The target was a response regulator receiver domain-containing protein from Chryseolinea.

Target sequence: MIKRILFIDDNAEDGRIFQQIIQESFSSIAIDFASSGSQAFALLSKTRTDVIFLELIIPGMDGIECLTKLKINRNTKKIPVVLYTASKNEMEKKLALKLGAFDIISKTSNLSIRTDKIKKILSLSDHH

Starting minibinder: MRSERYREFLRRLIRENLRRFADQFGPEDFDEIIEYMVDIIEDMSDEEAEFLIERFIRVLRNQ

Computed backbone of the complex, before any changes:
């Protein structure tokens, strides 16, 4: 059961849209927001996170480095990481999947498509 | 798919490049990281492998 999401993105508008999608679709999922890798790891040390949504393009943070840190750390490596990103870098996205990202959602998709993908992913992550 | 000999070459190469960071982890954890990297890199082009190795080093250096 997914009860807590960590959303790693420095874009406040994208965070607001994501929160709206979750609140309209799911009644009891908490969302933590982090605008940097350091903030994300601080939150991960304090709370039990069930799924991570990660933007690859954040000023001052390399998204592949962030994903790598999540996957090499014994305490976070089992948390599914979904890329939720505006990145058009196909090599970077391919690499993220090889690093163990669960799936990729493009922020450039229309809202209906993004919403459907988020809902499907959260339903699949609920089931082992 | 590459041979087990190639995988062993990659293990040695990656271990040599990351050796100075081994103290950040328990020995079991470091070996797991080496195997994780080998599994990812063995099917990559040289350019993709270089890109990934650079990121791993940066992650470990900044820990």
């Amino acid at each position: 059961m997914i009860k807590r999401i960590l959303f790693i993105d420095d874009n406040a508008e994208d965070g607001r849209i994501f929160q709206q999608i979750i609140q309209e679709s799911f009644s009891s999922i908490a969302i933590d927001f982090a605008s940097s890798g350091s903030q994300a790891f601080a939150l991960l040390s304090k709370t039990r996170t069930d799924v991570i949504f990660l933007e690859l393009i954040i000023p001052g943070m390399d998204g592949i480095e962030c994903l790598t840190k999540l996957k090499i750390n014994r305490n976070t490596k089992k948390i599914p990481v979904v890329l939720y990103t505006a990145s058009k870098n196909e090599m970077e996205k391919k690499l993220a999947l090889k690093l163990g990202a669960f799936d990729i959602i493009s922020k450039t998709s229309n809202l209906s498509i993004r919403t459907d993908k988020i809902k499907k992913i959260l339903s699949l992550s609920d089931h082992h | 798919m590459r041979s087990e000999r190639y995988r062993e070459f990659l293990r040695r190469l990656i271990r040599e490049n990351l050796r100075r960071f081994a103290d950040q982890f328990g020995p079991e954890d470091f070996d797991e990281i080496i195997e994780y990297m080998v599994d990812i890199i063995e099917d990559m082009s040289d350019e993709e492998a270089e890109f990934l190795i650079e990121r791993f080093i940066r992650v470990l250096r900044n820990q």

All structures and binding outcomes here came from computation, and none was measured experimentally.

L52->V/V59->R was predicted to diminish binding. In the binder's third helix, L52 had rested against target L95 and L99, and V59 against target E65, T68 and K69. The variant could not be docked reliably, so either the shorter valine or the long, charged arginine may have been responsible.

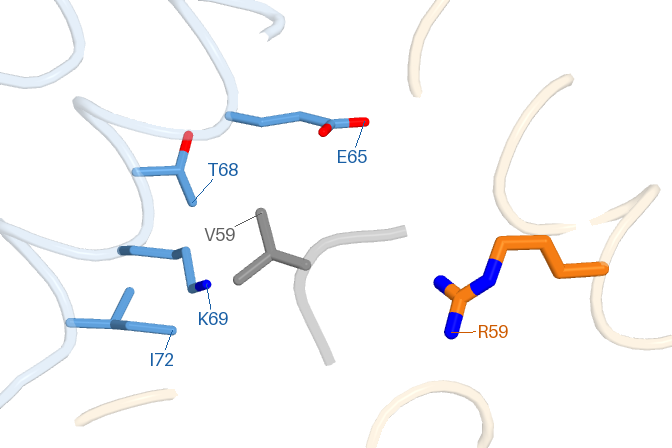
V59->R on the earlier design's pose near target E65, T68, K69 and I72, with the old side chain gray, the new one orange and target residues blue. The close-ups each come from a single predicted structure, whose polar contacts are dashed; the text follows the consensus of the predictions, so the two can differ.

D29->G/Y36->I, both in the second helix, also diminished predicted binding and left the binder's placement uncertain. D29 had formed a salt bridge with target R74, while Y36 had covered target I72 and L99 and hydrogen-bonded to the L99 backbone. Neither new side chain could supply those polar interactions, and glycine tends to loosen helices.

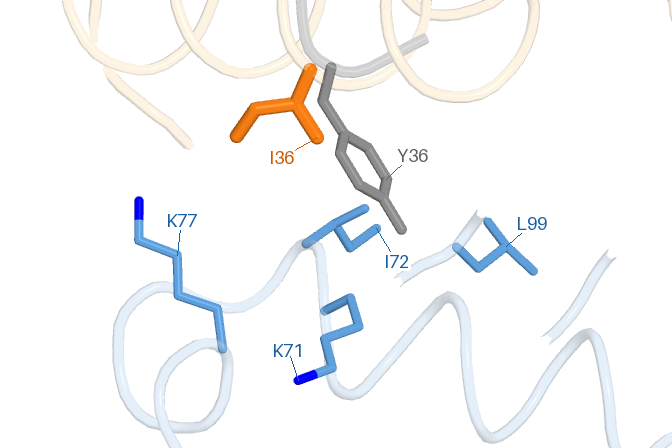
Y36->I overlaid on the earlier pose, with target K71, I72, K77 and L99.

With E48->P/R55->A, binding was expected to diminish. These third-helix residues had formed salt bridges, E48 with target K94 and R55 with target D62, and had also touched target M91 and I64, respectively. No dependable complex emerged, perhaps because both charge pairs were removed or because proline disturbed the helix.

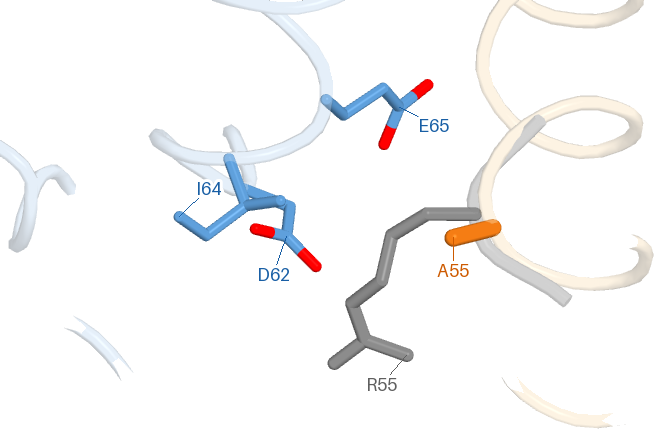
R55->A beside target D62, I64 and E65.

R2->S/D23->G was predicted to boost binding greatly and became the incumbent. Neither position, one at the N-terminus and one in the first helix, contacted the target consistently before or after. Elsewhere, binder F25 gained target I72 and binder Y36 gained target K71, while binder L52 lost target L99. An indirect shift in the binder's shape or seating was plausible, but local contacts did not explain the gain.

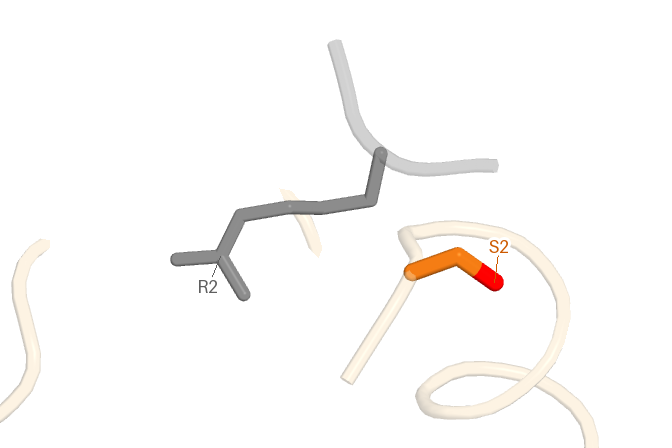
R2->S with the old binder laid onto the new pose and no target residue near enough to draw.

L52->E/F56->V sharply diminished predicted binding. Binder L52 had leaned on target L95, and F56, one turn along, on target T68 and L99. Their replacements only grazed L95 and T68, and binder F25, M44 and E48 lost contacts too. A charge beside a leucine and the loss of a large ring probably both suited this mostly nonpolar patch poorly.

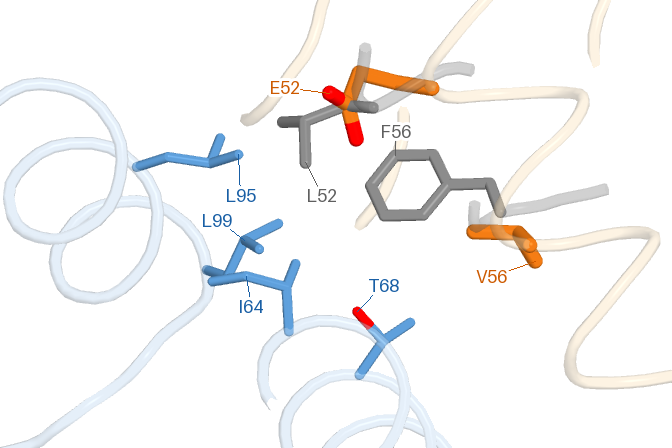
L52->E/F56->V with target I64, T68, L95 and L99.

For D29->E/V59->R, the prediction was greatly diminished binding, with no trustworthy pose. Glutamate kept the charge that had paired with target R74, so suspicion fell more on arginine, which may have been crowded among target E65, T68 and K69. Both variants containing V59->R had lost ground, though neither tested it alone.

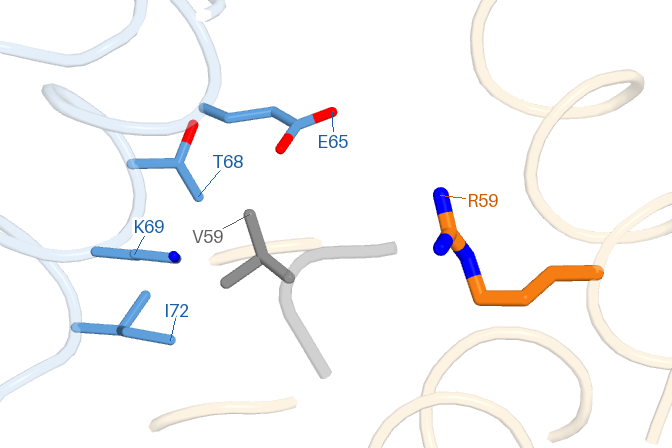
V59->R superimposed on the earlier pose, near target E65, T68, K69 and I72.

I40->V/L52->M was predicted to boost binding, and both mutations were carried forward. V40 in the second helix still met target L99, and M52 still met target L95. Flexible methionine or smaller valine may have improved the hydrophobic fit, but the unchanged partners offered no clear explanation.

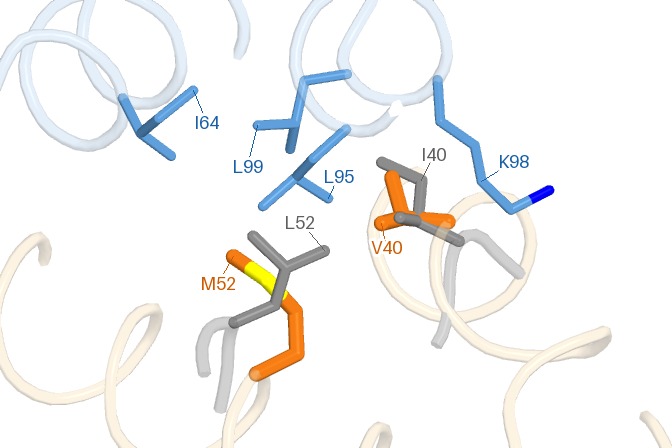
I40->V/L52->M next to target I64, L95, K98 and L99.

Predicted binding diminished with D29->W/R55->E. Tryptophan traded the salt bridge to target R74 for broad contact with target I72, N73, R74 and K77, plus a hydrogen bond to the I72 backbone. E55, however, lost arginine's hold on target D62 and I64, although binder R58 picked up a bridge to D62. Putting an acid near target D62 and E65 may have cost more than the ring offered.

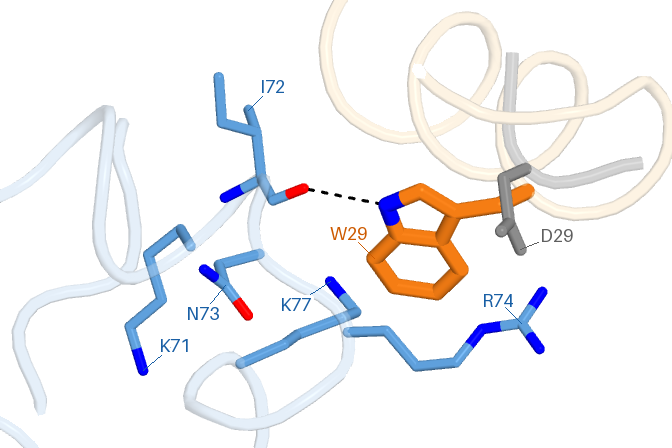
D29->W with target K71, I72, N73, R74 and K77.

D29->Y/Q63->M boosted predicted binding, making this variant the incumbent. Tyrosine gave up the salt bridge but lay against target I72, R74 and K77 and hydrogen-bonded to the I72 backbone. At the binder's C-terminus, glutamine had reached only target K69, whereas methionine also reached I72 and N73. Binder L60 joined them at I72, and binder R55 gained a salt bridge to target E65. Fuller burial of I72 was a likely benefit, though the two mutations' shares could not be separated.

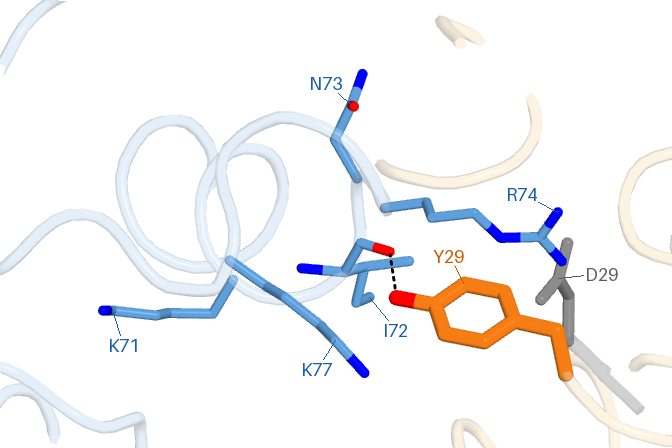
D29->Y alongside target K71, I72, N73, R74 and K77.

Y29->E/M52->R was expected to diminish binding severely, and its docking was unreliable. It removed the ring from target I72 and put a charge where methionine had met target L95. As with glutamate earlier, charge at binder position 52 may have been a poor match for that leucine.

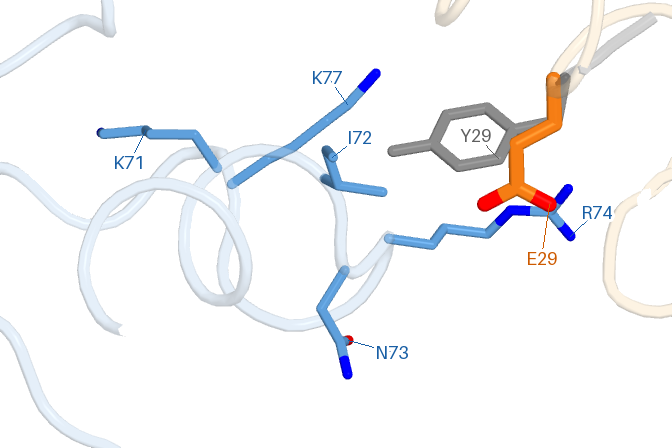
Y29->E placed on the earlier pose, with target K71, I72, N73, R74 and K77.

I33->Y/D39->E, in the second helix, also greatly diminished predicted binding. Binder I33 had sat against target I72, while D39 had only brushed target K98. Tyrosine may have been too bulky for the well-filled space around I72, but there was no credible pose to check.

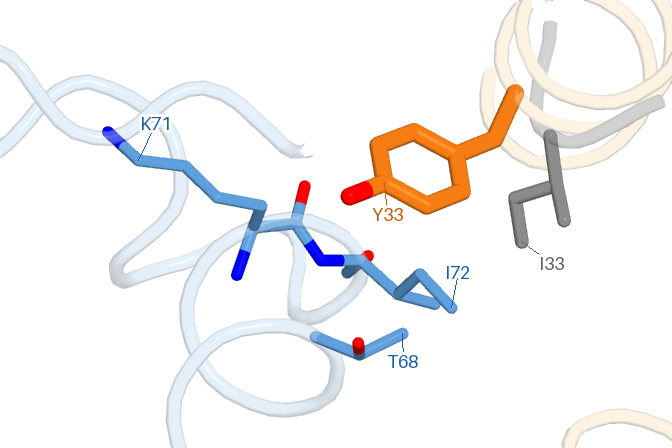
I33->Y mapped onto the earlier pose beside target T68, K71 and I72.

Y36->L/I57->A was predicted to diminish binding. Tyrosine had spanned target K71, I72 and L99 and hydrogen-bonded to the L99 backbone, whereas leucine made only glancing contact with target I72, K98 and L99. That seemed the likelier cause, since position 57 in the third helix had no lasting target contact, although alanine could have weakened the binder's own packing.

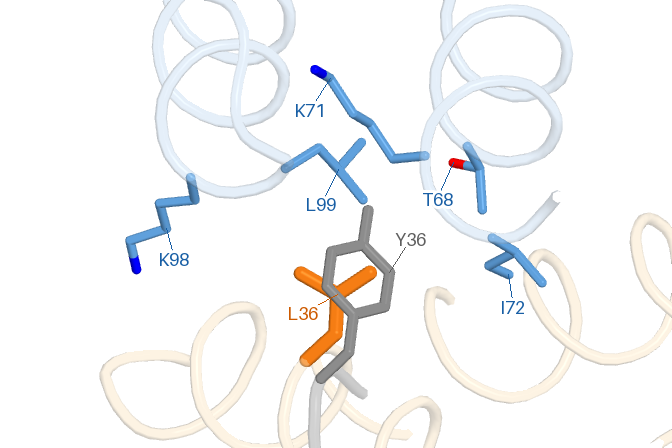
Y36->L among target T68, K71, I72, K98 and L99.

Y29->E/M37->F left predicted binding essentially unchanged, so the incumbent stayed. Glutamate kept only target R74 of tyrosine's partners. In the same helix, M37 had hardly reached target I72, but phenylalanine engaged both I72 and T68. Binder E32 gained a salt bridge to target R74, while binder F25, R55 and F56 each lost a contact. The new ring may have compensated for the old one, and Y29 evidently was not indispensable.

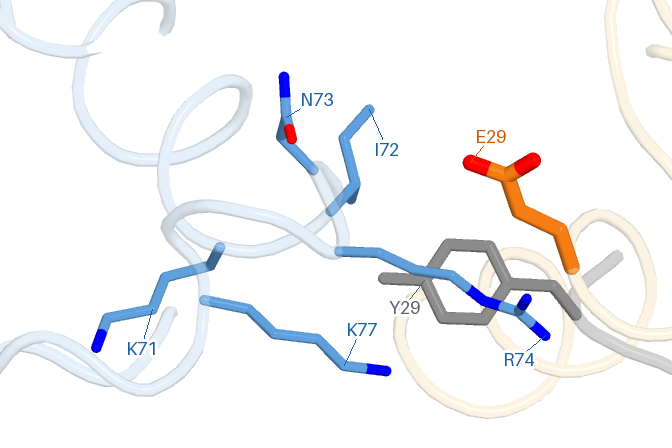
Y29->E near target K71, I72, N73, R74 and K77.

The variant Y29->N/R58->A diminished modelled binding. Asparagine likewise touched only target R74, this time with no new ring to cover I72. Alanine in the third helix gave up arginine's salt bridge to target E65, and binder R55 lost its bridge to E65 too. Losses at both the hydrophobic and the acidic site could have contributed.

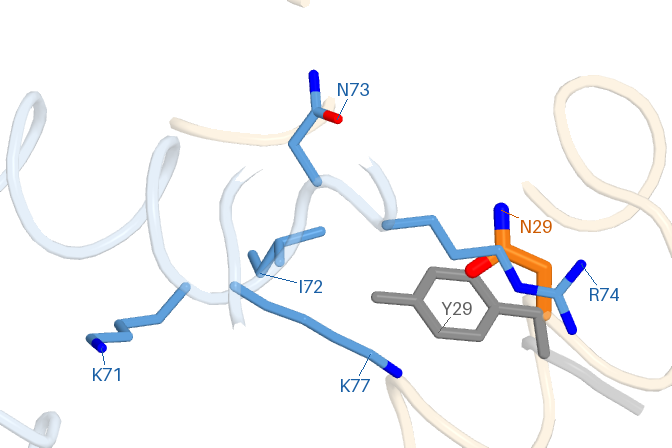
Y29->N facing target K71, I72, N73, R74 and K77.

Binding was predicted to diminish with Y36->W/M63->D. Tryptophan kept tyrosine's neighbors and added target T68, but lost the hydrogen bond to the target's L99 backbone. Aspartate merely skimmed target K69, abandoning methionine's contacts with I72 and N73, and binder I33 also slipped off I72. Neither a larger ring nor an acid near lysine appeared to make up for these losses.

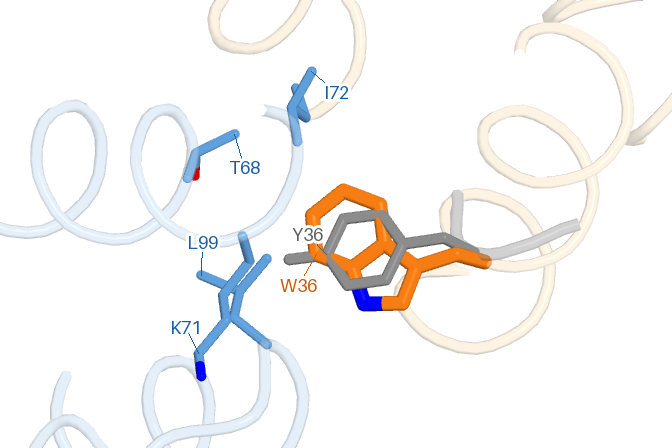
Y36->W with target T68, K71, I72 and L99.

Y29->W/V40->Y brought a steep drop in predicted binding, and no convincing complex formed in the model. Tryptophan at 29 had previously found room beside target I72 and R74. That made crowding by tyrosine, where compact V40 had met target L99, the more plausible problem, though this was not isolated.

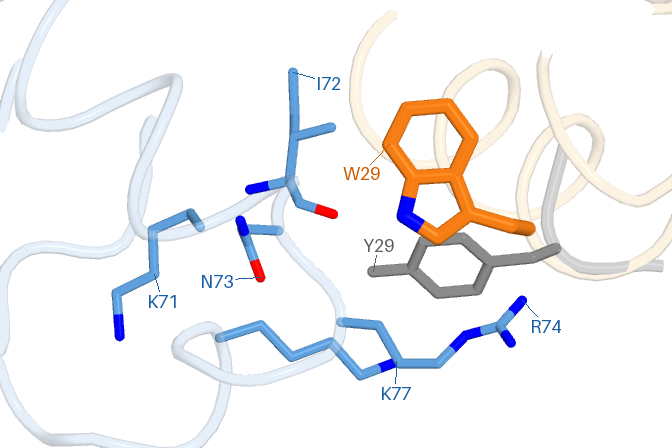
Y29->W set onto the earlier pose, with target K71, I72, N73, R74 and K77.

F25->D/M63->W was predicted to diminish binding greatly. F25 in the first helix had touched target I72 and made a backbone hydrogen bond with target R74. Aspartate formed a salt bridge with R74 but left I72. Tryptophan at 63 retained target I72 but lost K69 and N73, and binder L60 also withdrew from I72. The new charge pair apparently could not repay the disrupted packing.

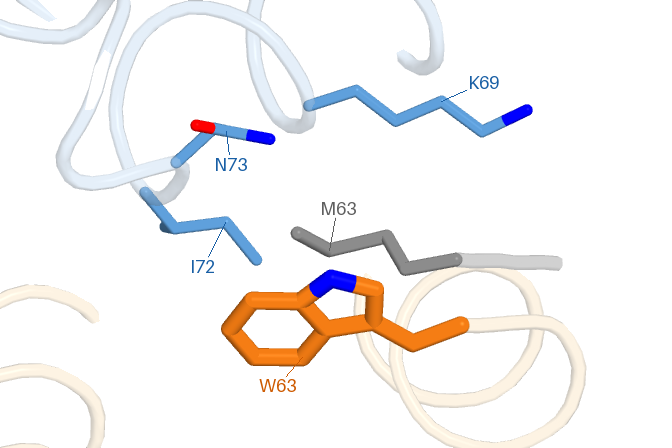
M63->W beside target K69, I72 and N73.

The best design overall carried R2->S/D23->G/D29->Y/I40->V/L52->M/Q63->M. It had a confidently modelled interface and was predicted to bind far better than the starting design.

Final sequence: MSSERYREFLRRLIRENLRRFAGQFGPEYFDEIIEYMVDVIEDMSDEEAEFMIERFIRVLRNM

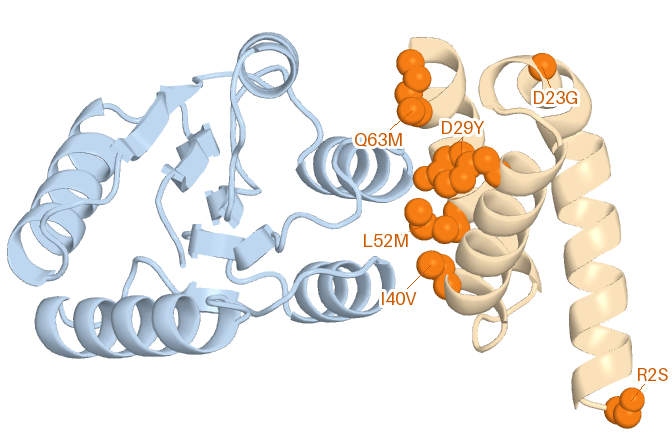
The whole final complex, with the target pale blue, the binder pale orange and side chains that differ from the start as orange spheres.

The predictions favored surrounding target I72 with nonpolar and aromatic side chains, supplied by binder F25, Y29, I33, Y36, L60 and M63. Tyrosine suited position 36, where it combined packing with a hydrogen bond to the target's L99 backbone, while flexible methionine suited 63. The rest of the hydrophobic face favored binder V40 against target L99, M52 against target L95, the F56 ring against target T68, and compact V59 among target E65, T68 and K69. Complementary charges lined the edges, with binder R55 and R58 facing the target's acidic D62/E65 patch, and binder E32 and D43 pairing with target K77 and K98. Away from the interface, S2 and G23 were favored as a pair, for unclear reasons.

The predictions argued against charge at binder positions 25, 52, 59 and 63, large rings at 33, 40 and 63, replacing Y36, and removing the arginines at 55 and 58. Since every variant changed two residues, these preferences remained inferences from pairs.